# Reading a nanobody interface around a helix-borne tryptophan

A tryptophan on a helix is the most distinctive feature of this site. Tyrosines, methionines and prolines gather near it, with a glutamate and a histidine within reach. The target is a universal stress protein from a member of the Acanthopleuribacteraceae, and the sequence shown may be one domain of it. The binder is a nanobody, a single antibody domain that makes contact mostly through three loops, CDR1, CDR2 and CDR3.

Target sequence: MKDIKKTLFATDFSDISATAQEHAVFLRDHLDCELEVVHVFDPDTFNMPTPYYFMPGVETWLDEHIATMKEKGDTALKDLIEKIAPCTGTFLEGKTGESICKHALETDCDMIVMGTHGHTGFNRLIMGSVAEYVVRHAHCSVLTIKPKQGDS

Starting nanobody: QVQLQESGGGLVQPGGSLRLSCAASGFDISGAIMGWFRQAPGKEREFVAASLPSLGITNYADSVKGRFTISTDNAKNTVYLQMNSLNSGDTAVYYCAAVALDFDDGPGGGLKEYWGQGTQVTVSS

In silico complex, binder last:
């Protein structure tokens, strides 16, 4: 447990991820460990929600929006790693929880740091599906950070 | 907050006309896919018309082609459905729908689908 040499901070750039970021930076500074920041882009979040929008040009419109979001995610990751240096950053594409766990194993990560919820999680009483997956499947310790709350 | 608010439904005689409006708030319709769907009693919701304003493209279900026209007013952030030559088969609840990219959650956001509450159109015999 005390031999934490590398931590992996997974972010979706939400407010909850910003709180988890603070903890990841704290651990790097106080444990003197390596910090890698990962962002996972899941192209399945850009599936057309209803089949009744099948019209000429929709595929082009969708592809351009997917490309725009990839670029914004890559830029946001580059800006973040510069802001909280020293650290490295890795942009992953795929199923979010699976990608985090696989990358943590491949890089011999000792601890994963992440928020309990992402962009789609508004209920503080229910852990988000990505965090639940990572806690269940990661090979290493997982630190999950709850949303900040005005009362307890 | 994104909202779609339909208006303009009502009772109309066969052969008559109605214009439905859908006022959008919380996003720009010019960058979205805007559409109209309908659901008759005992039937599944069906596609009526869609607009992709950024590309100037519209599409219609075969059953309404030539009778219905979808249009947009970007300044009012409103989409319209002009319905002409109405018949009893057009009786349904009409829903406004949108698909838009949600940038409010930052670069980790995605596509969002929005629906209005619906407006009743009744074509009486």
């Amino acid at each position: 447990m005390k031999d934490i040499k590398k931590t992996l901070f997974a972010t979706d750039f939400s407010d909850i991820s910003a709180t988890a970021q603070e903890h990841a930076v704290f651990l790097r500074d106080h444990l003197d460990c390596e910090l890698e920041v990962v962002h996972v882009f899941d192209p399945d979040t850009f599936n057309m929600p209803t089949p009744y929008y099948f019209m000429p040009g929709v595929e082009t419109w969708l592809d351009e929006h997917i490309a725009t979001m990839k670029e914004k995610g890559d830029t946001a990751l580059k800006d973040l790693i510069e802001k909280i240096a020293p650290c490295t950053g890795t942009f992953l594409e795929g199923k979010t929880g699976e990608s985090i766990c696989k990358h943590a194993l491949e890089t011999d990560c000792d601890m994963i740091v992440m928020g309990t919820h992402g962009h789609t999680g508004f209920n503080r009483l229910i852990m988000g599906s990505v965090a639940e997956y990572v806690v269940r499947h990661a090979h290493c310790s997982v630190l999950t950070i709850k949303p900040k709350q005005g009362d307890s | 907050q994104v909202q779609l608010q339909e208006s303009g439904g009502g009772l109309v005689q066969p052969g008559g006309s109605l214009r439905l409006s859908c006022a959008a708030s919380g996003f720009d319709i010019s960058g979205a896919i805007m559409g109209w769907f309908r659901q008759a009693p005992g039937k599944e919701r069906e596609f009526v018309a869609a607009s992709l304003p950024s590309l100037g493209i519209t599409n219609y279900a075969d059953s309404v082609k030539g009778r219905f026209t979808i249009s947009t007013d970007n300044a009012k952030n409103t989409v319209y459905l002009q319905m002409n030559s109405l018949n009893s088969g057009d009786t349904a609840v009409y829903y406004c729908a949108a698909v838009a990219l949600d940038f409010d959650d930052g670069p980790g956001g995605g596509l969002k689908e929005y629906w209005g509450q619906g407006t009743q159109v009744t074509v009486s015999s």

Residues are counted sequentially along each chain, not by an antibody numbering scheme. Structures and binding effects alike are computed, the latter from a model's own judgement of the interface; nothing here is measured.

The tryptophan is Trp61. In the starting design, the binder's Ile33, Leu52 and Leu111 all pack against it. Each trial below changes the working design, meaning the best one so far, and is compared with it.

## CDR1 and CDR2 around Trp61

Q: Trial 1 makes the mutation Ile33→Val in CDR1. The binder's Ile33 packs against the target's Met48, Tyr53, Val58 and Trp61. What does a slightly smaller side chain do here?

A: The mutation is predicted to be harmless, with no real gain, so the working design stays as it is. Val33 still reaches Met48 and Trp61, and it touches Tyr52 in place of Tyr53, while the contact with Val58 goes. Elsewhere, the binder's Ile57 loses Met55. Valine is as greasy as isoleucine and only one carbon shorter, which probably explains why so little changes.

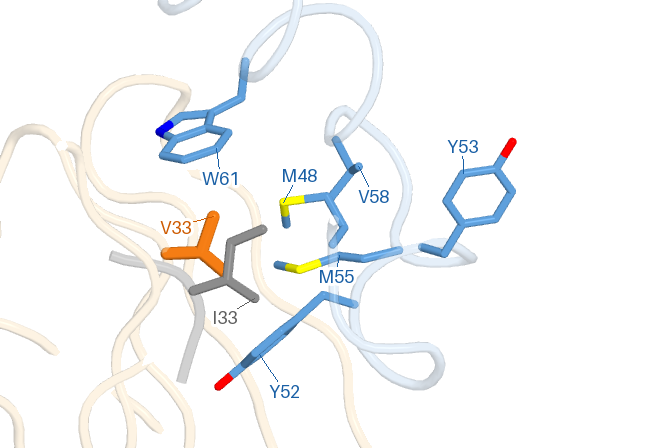
Close-up of Ile33→Val, with the old side chain in gray, the new one in orange, and the target's Met48, Tyr52, Tyr53, Met55, Val58 and Trp61 in blue. Each close-up shows one of several predicted models, with close polar atoms joined by dashes; a bond that most other predictions lack is treated as absent in the text.

Q: Trial 2 makes the mutation Leu55→Tyr in CDR2. The binder's Leu55 packs only on the target's Gly57. Can a larger, partly polar ring find more to do?

A: Predicted affinity increases clearly, and Tyr55 is carried forward into the working design. The new side chain packs on Gly57, Thr60 and Trp61 and hydrogen-bonds to Glu64. Around it, Phe37 gains Pro49 and Val99 gains Trp61, though Leu52 loses Met55 and Leu101 loses Phe46. A likely reason is that tyrosine pairs an aromatic face for Trp61 with a hydroxyl for Glu64, and leucine has neither.

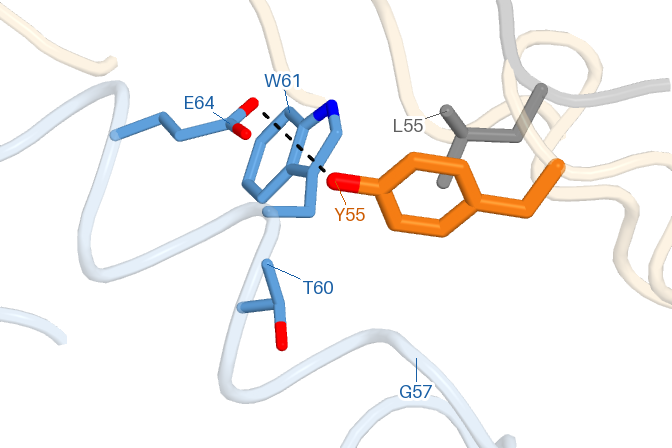
Close-up of Leu55→Tyr, with the target's Gly57, Thr60, Trp61 and Glu64.

## CDR3 near Met69 and His119

Q: Trial 3 makes the mutation Gly109→Asn in CDR3. The binder's Gly109 only grazes the target's Met69. Does a polar side chain help at this spot?

A: Computed binding goes down, and the working design keeps Gly109. Asn109 lies near Thr45, Phe46, Met69 and His119 but makes only glancing contact with them. Tyr55 loses its packing on Thr60, and Val99 trades Met48 for Pro49. Perhaps the added bulk disturbs its neighbors without earning a firm contact of its own.

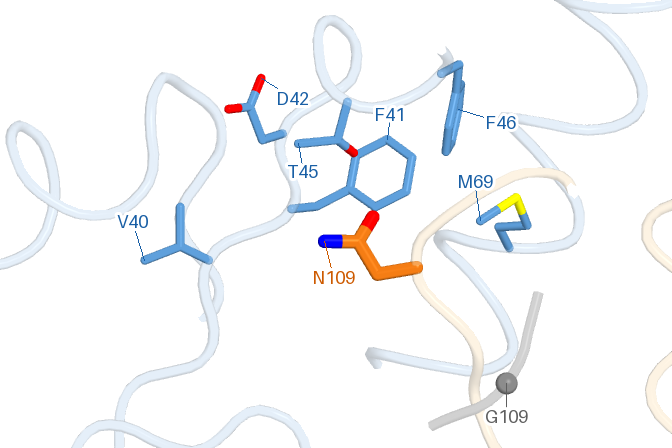
Close-up of Gly109→Asn, the old binder laid onto the new pose, with the target's Val40, Phe41, Asp42, Thr45, Phe46 and Met69.

Q: Trial 4 makes the mutation Phe103→Lys, also in CDR3. The binder's Phe103 packs on the target's Met69 and Lys72. What follows when a charged chain replaces the ring?

A: Very little: the mutation is predicted to be harmless, and the working design is unchanged. Lys103 holds no lasting contact with the target, while Phe37 picks up Pro51. Two positive charges repel, which may be why Lys103 does not settle beside Lys72. The level outcome suggests that Phe103 contributes little to predicted binding.

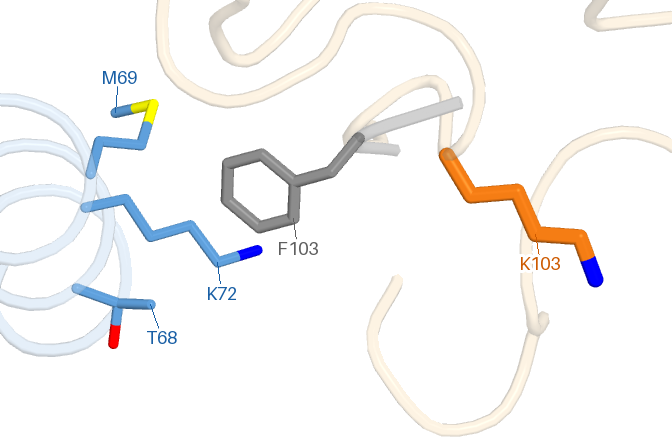
Close-up of Phe103→Lys, with the target's Thr68, Met69 and Lys72.

Q: Trial 5 makes the mutation Gly108→Gln. In CDR3, the binder's Gly108 lies lightly against the target's Asp12 and Phe13. Would a long polar side chain improve on that?

A: The mutation is predicted to be harmful, so Gly108 remains. Gln108 does gain a hydrogen bond, to His39, but Phe37 loses Pro49 and Val99 loses Met48. The new bond seems not to repay the cost of fitting a long side chain where there was none.

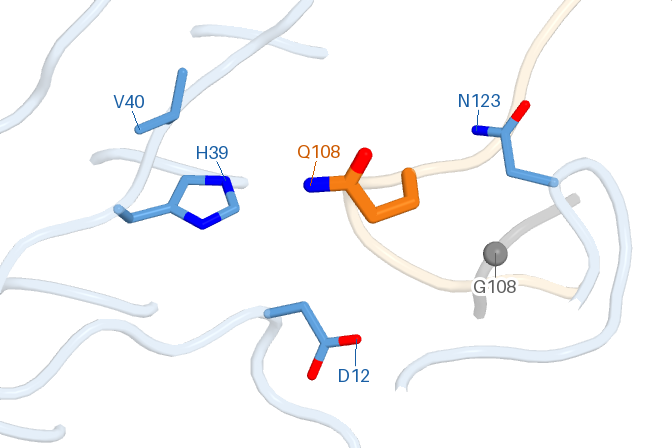
Close-up of Gly108→Gln, the old binder laid onto the new pose, with the target's Asp12, His39, Val40 and Asn123.

Q: Trial 6 makes the mutation Gly106→Ser, two residues earlier in the same loop. The binder's Gly106 has no lasting contact with the target. Is a small hydroxyl enough to add one?

A: It is, yet predicted affinity decreases and the working design stands. Ser106 hydrogen-bonds to His119, and Ile33 gains Val58. Against that, Phe37 loses Pro49 and Phe103 loses Lys72. These contacts do not fully explain the drop; glycine's unusual backbone freedom may matter here.

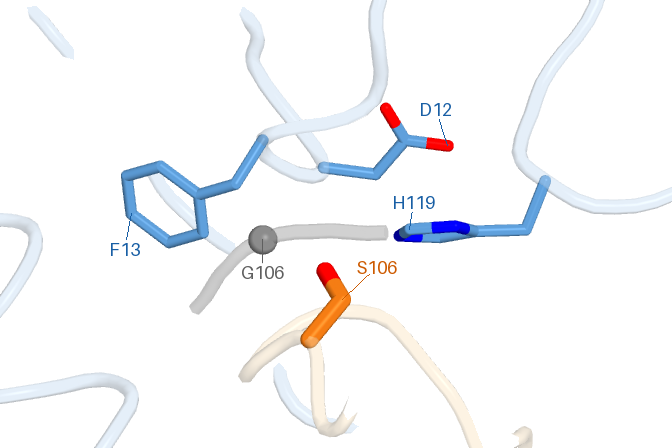
Close-up of Gly106→Ser, with the target's Asp12, Phe13 and His119.

## From Tyr52 to the Trp61 and Met69 patch

Q: Trial 7 makes the mutation Gly35→Lys, at the end of CDR1. The binder's Gly35 just brushes the target's Tyr52. Is there room for a long, charged side chain?

A: Apparently not. Computed binding falls steeply, and Gly35 is kept. The model cannot settle on a dependable arrangement for the complex, so there are no new contacts to read. Size and charge arrive together in lysine, and either could be to blame.

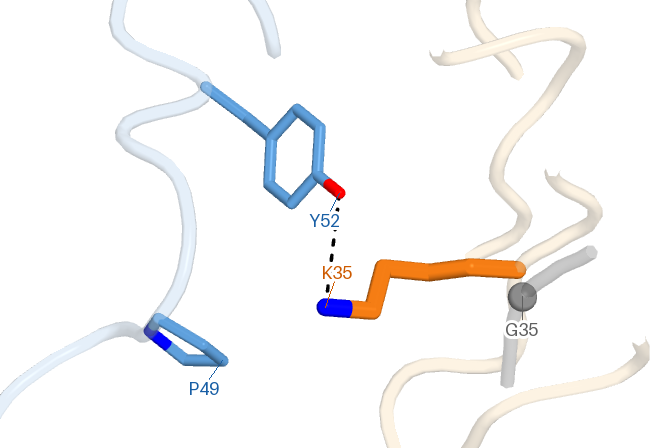
Close-up of Gly35→Lys, with the target's Pro49 and Tyr52.

Q: Trial 8 makes the mutation Leu111→Asp in CDR3. In the working design, the binder's Leu111 packs on the target's Trp61, His65 and Met69. What happens when a negative charge takes its place?

A: This mutation is predicted to be severely harmful, and Leu111 stays. Once again no trustworthy placement of the binder emerges, so the variant's contacts cannot be described. The likely reason is simple: aspartate is charged and prefers water, whereas leucine suits greasy neighbors such as Trp61 and Met69.

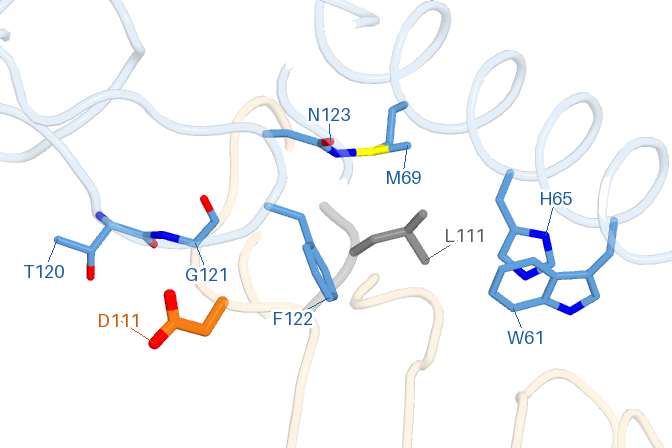
Close-up of Leu111→Asp, the variant laid onto the earlier design's pose, with the target's Trp61, His65, Met69, Thr120, Gly121, Phe122 and Asn123.

Q: Trial 9 makes the mutation Leu101→Phe in CDR3. The binder's Leu101 packs on the target's His65, Thr68 and Met69. Does a bigger, aromatic side chain bind better?

A: Computed binding holds level, and the working design keeps leucine. Phe101 touches more of the target, namely Phe46, Trp61, Leu62, His65 and Met69, but gives up Thr68. Meanwhile Gly31 loses a hydrogen bond from its backbone to His65, and Val99 loses Trp61. The wider reach of the ring may simply be offset by these losses.

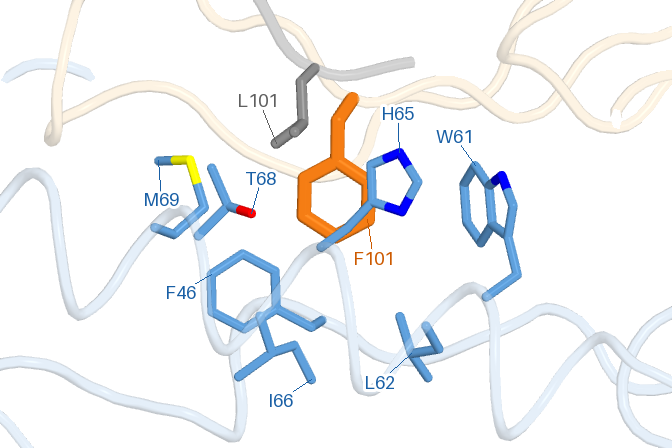
Close-up of Leu101→Phe, with the target's Phe46, Trp61, Leu62, His65, Ile66, Thr68 and Met69.

Q: Trial 10 returns to position 108 with the mutation Gly108→Tyr. As before, the binder's glycine lightly meets the target's Asp12 and Phe13. Could an aromatic ring succeed here?

A: Predicted affinity decreases, and Gly108 is retained. Tyr108 packs on His39, while Phe37 loses Pro49. Glutamine also reached His39 and also fared worse, so the shared difficulty may be having any sizable side chain at this position.

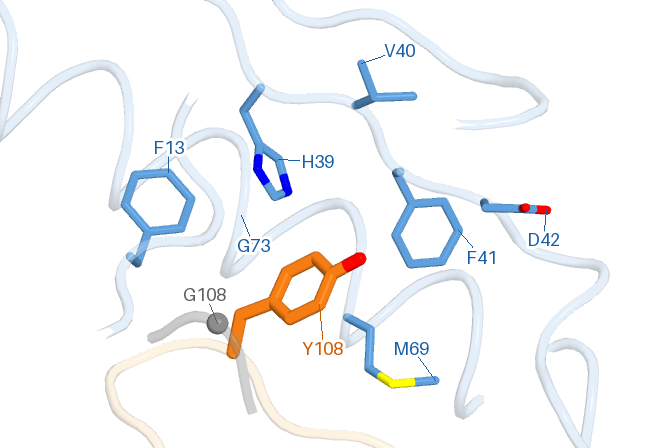
Close-up of Gly108→Tyr, with the target's Phe13, His39, Val40, Phe41, Asp42, Met69 and Gly73.

## CDR2 beside Met55 and Pro56

Q: Trial 11 makes the mutation Ile57→Thr in CDR2. The binder's Ile57 packs on the target's Pro56. What changes when a greasy side chain gives way to a smaller one with a hydroxyl?

A: The mutation is predicted to be helpful, a plain improvement, and Thr57 joins Tyr55 in the working design. Thr57 still packs on Pro56, and its side chain now hydrogen-bonds to that residue's backbone. Phe47 gains Tyr52 and Leu52 gains Met55, while Asn59 loses Met55. Threonine probably suits the spot because it can make a polar bond and keep some greasy contact.

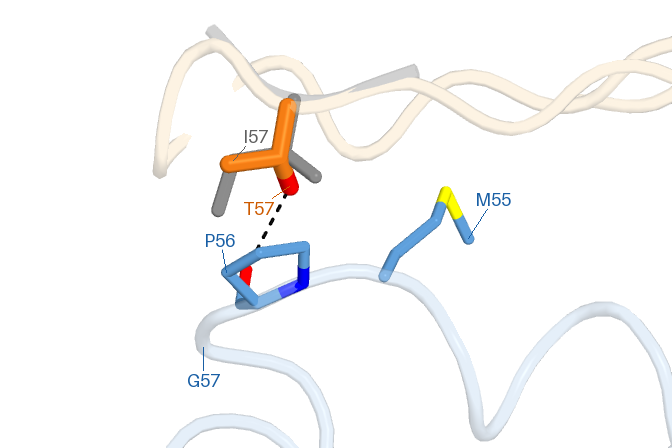
Close-up of Ile57→Thr, with the target's Met55, Pro56 and Gly57.

Q: Trial 12 makes the mutation Ser51→Phe, also in CDR2. The binder's Ser51 makes only marginal contact with the target's Met55. Will a large ring turn that into real packing?

A: It does not, and computed binding is essentially unmoved; the working design keeps Ser51. Phe51 meets Met55 as faintly as serine did. Phe37 loses Pro49, Phe47 loses Tyr52 and Val99 loses Met48. Greasy bulk seems to bring little when it finds no new partner.

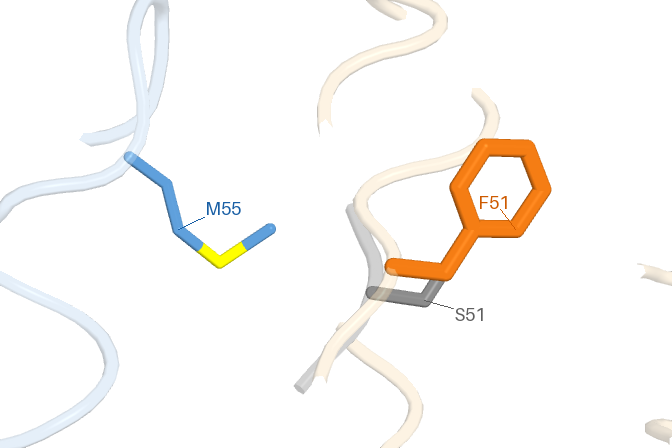
Close-up of Ser51→Phe, with the target's Met55.

## CDR1 and CDR3 from Met48 to His119

Q: Trial 13 tries Ile33→Val again, now alongside Tyr55 and Thr57. The binder's Ile33 currently packs on the target's Met48, Tyr52 and Trp61. Does the mutation behave as it did in the starting design?

A: This time it is predicted to be harmful, and Ile33 stays. Val33 keeps Tyr52 and Trp61 but loses Met48. Phe47 also loses Tyr52, and Leu52 loses Met55. The shorter side chain may cost more in this context, although the contacts cannot prove why the two results differ.

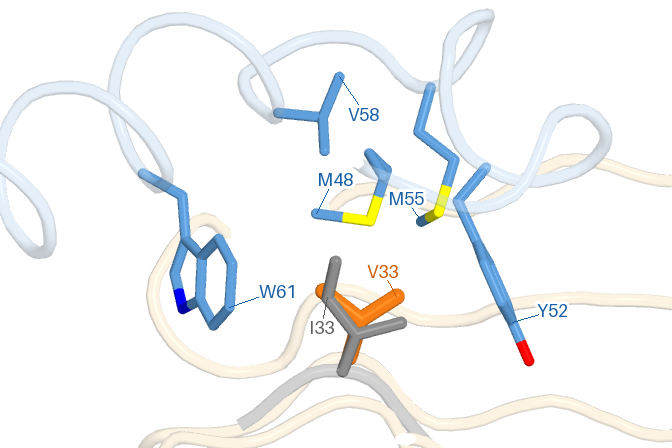
Close-up of Ile33→Val in the later working design, with the target's Met48, Tyr52, Met55, Val58 and Trp61.

Q: Trial 14 makes the mutation Leu101→Pro. The binder's Leu101 still packs on the target's His65, Thr68 and Met69. Can a compact, rigid residue replace it?

A: Computed binding goes down, and leucine remains. Pro101 packs only on His65, and the hydrogen bond from Gly31's backbone to His65 disappears. Asn59 gains Met55, but Phe47 loses Tyr52. Proline probably reaches less of the surface and also restricts the loop's backbone.

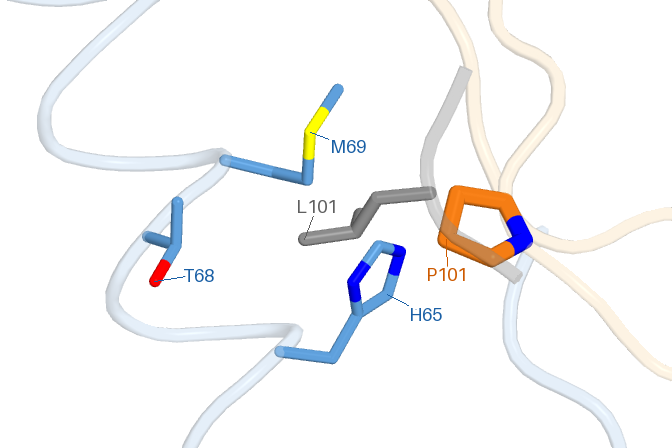
Close-up of Leu101→Pro, with the target's His65, Thr68 and Met69.

Q: Trial 15 makes the mutation Asp105→Tyr in CDR3. The binder's Asp105 merely skims the target's Phe13 and His119. Is an aromatic residue a better match for His119?

A: Not by this prediction: affinity decreases, and Asp105 is kept. Tyr105 does pack on His119, and its backbone hydrogen-bonds to the same residue. Yet Phe47 loses Tyr52 and Leu52 loses Met55. Those distant losses may outweigh the local gain, but the contacts leave the cause uncertain.

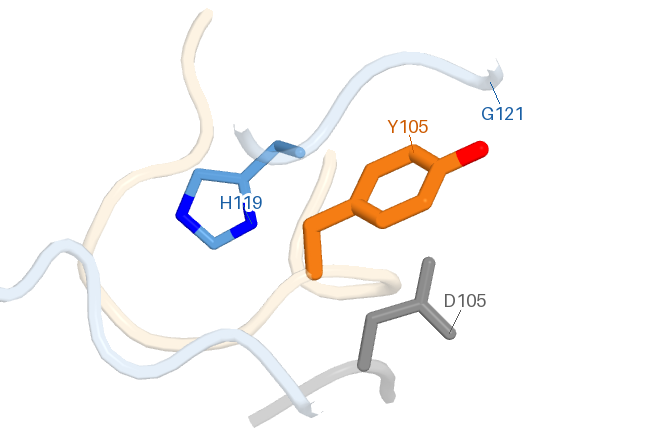
Close-up of Asp105→Tyr, with the target's His119 and Gly121.

Q: Trial 16 makes the mutation Gly35→Asp. The binder's Gly35 grazes the target's Tyr52, as it did when lysine was tried. Does a shorter side chain of opposite charge fare any better?

A: It is still predicted to be harmful, though less drastically than lysine, and the working design is unchanged. Asp35 packs on Tyr52 and hydrogen-bonds to it. However, Phe37 loses both Pro49 and Tyr52, and Phe47 loses Tyr52 as well. A charged side chain of either sign seems to crowd a place that suits glycine.

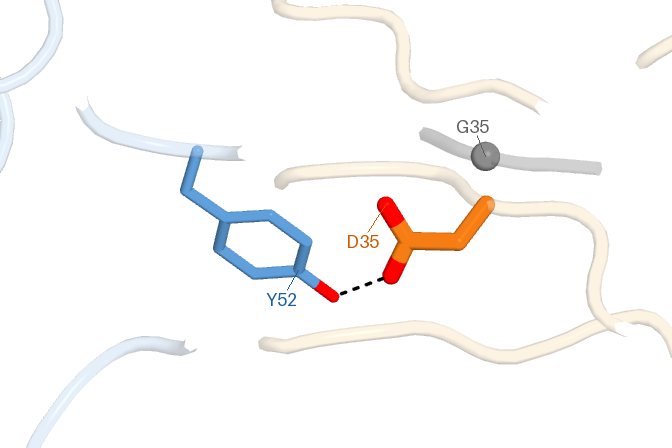
Close-up of Gly35→Asp, with the target's Tyr52.

## What this target wants from a binder

The overall best design is the starting nanobody with two mutations, Leu55→Tyr and Ile57→Thr. Its computed binding is far above the start, and its interface is modelled with moderate confidence.

Final nanobody: QVQLQESGGGLVQPGGSLRLSCAASGFDISGAIMGWFRQAPGKEREFVAASLPSYGTTNYADSVKGRFTISTDNAKNTVYLQMNSLNSGDTAVYYCAAVALDFDDGPGGGLKEYWGQGTQVTVSS

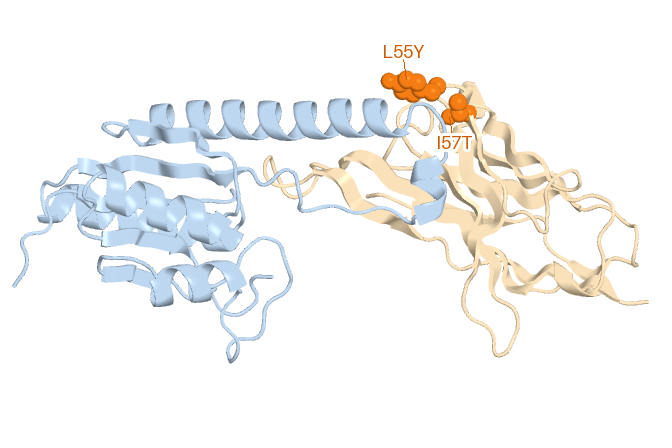
The whole final complex, with the target in pale blue, the binder in pale orange, and the side chains that differ from the start as orange spheres.

Around Trp61, the predictions favor greasy and aromatic side chains. Leucine at 111 looks essential beside Trp61, His65 and Met69, at least when the alternative is aspartate. Tyrosine at 55 does well by combining a ring for Trp61 with a hydrogen bond to Glu64. Isoleucine at 33 is the safer choice, since valine is harmless in one context and harmful in another.

Beside Pro56, position 57 favors a small side chain that can both pack and hydrogen-bond, as threonine does. Position 101 wants a flexible greasy residue: leucine and phenylalanine come out level, while proline loses ground. Positions 51 and 103 appear tolerant, so they offer little leverage in the changes tried.

The glycines at 35, 106, 108 and 109 are best left alone, as every replacement tried there lowers predicted affinity. Asp105 is also better kept than exchanged for tyrosine. Several of these losing mutations gain a hydrogen bond or fresh packing, so a new contact is a poor guide if the rest of the interface shifts to make it.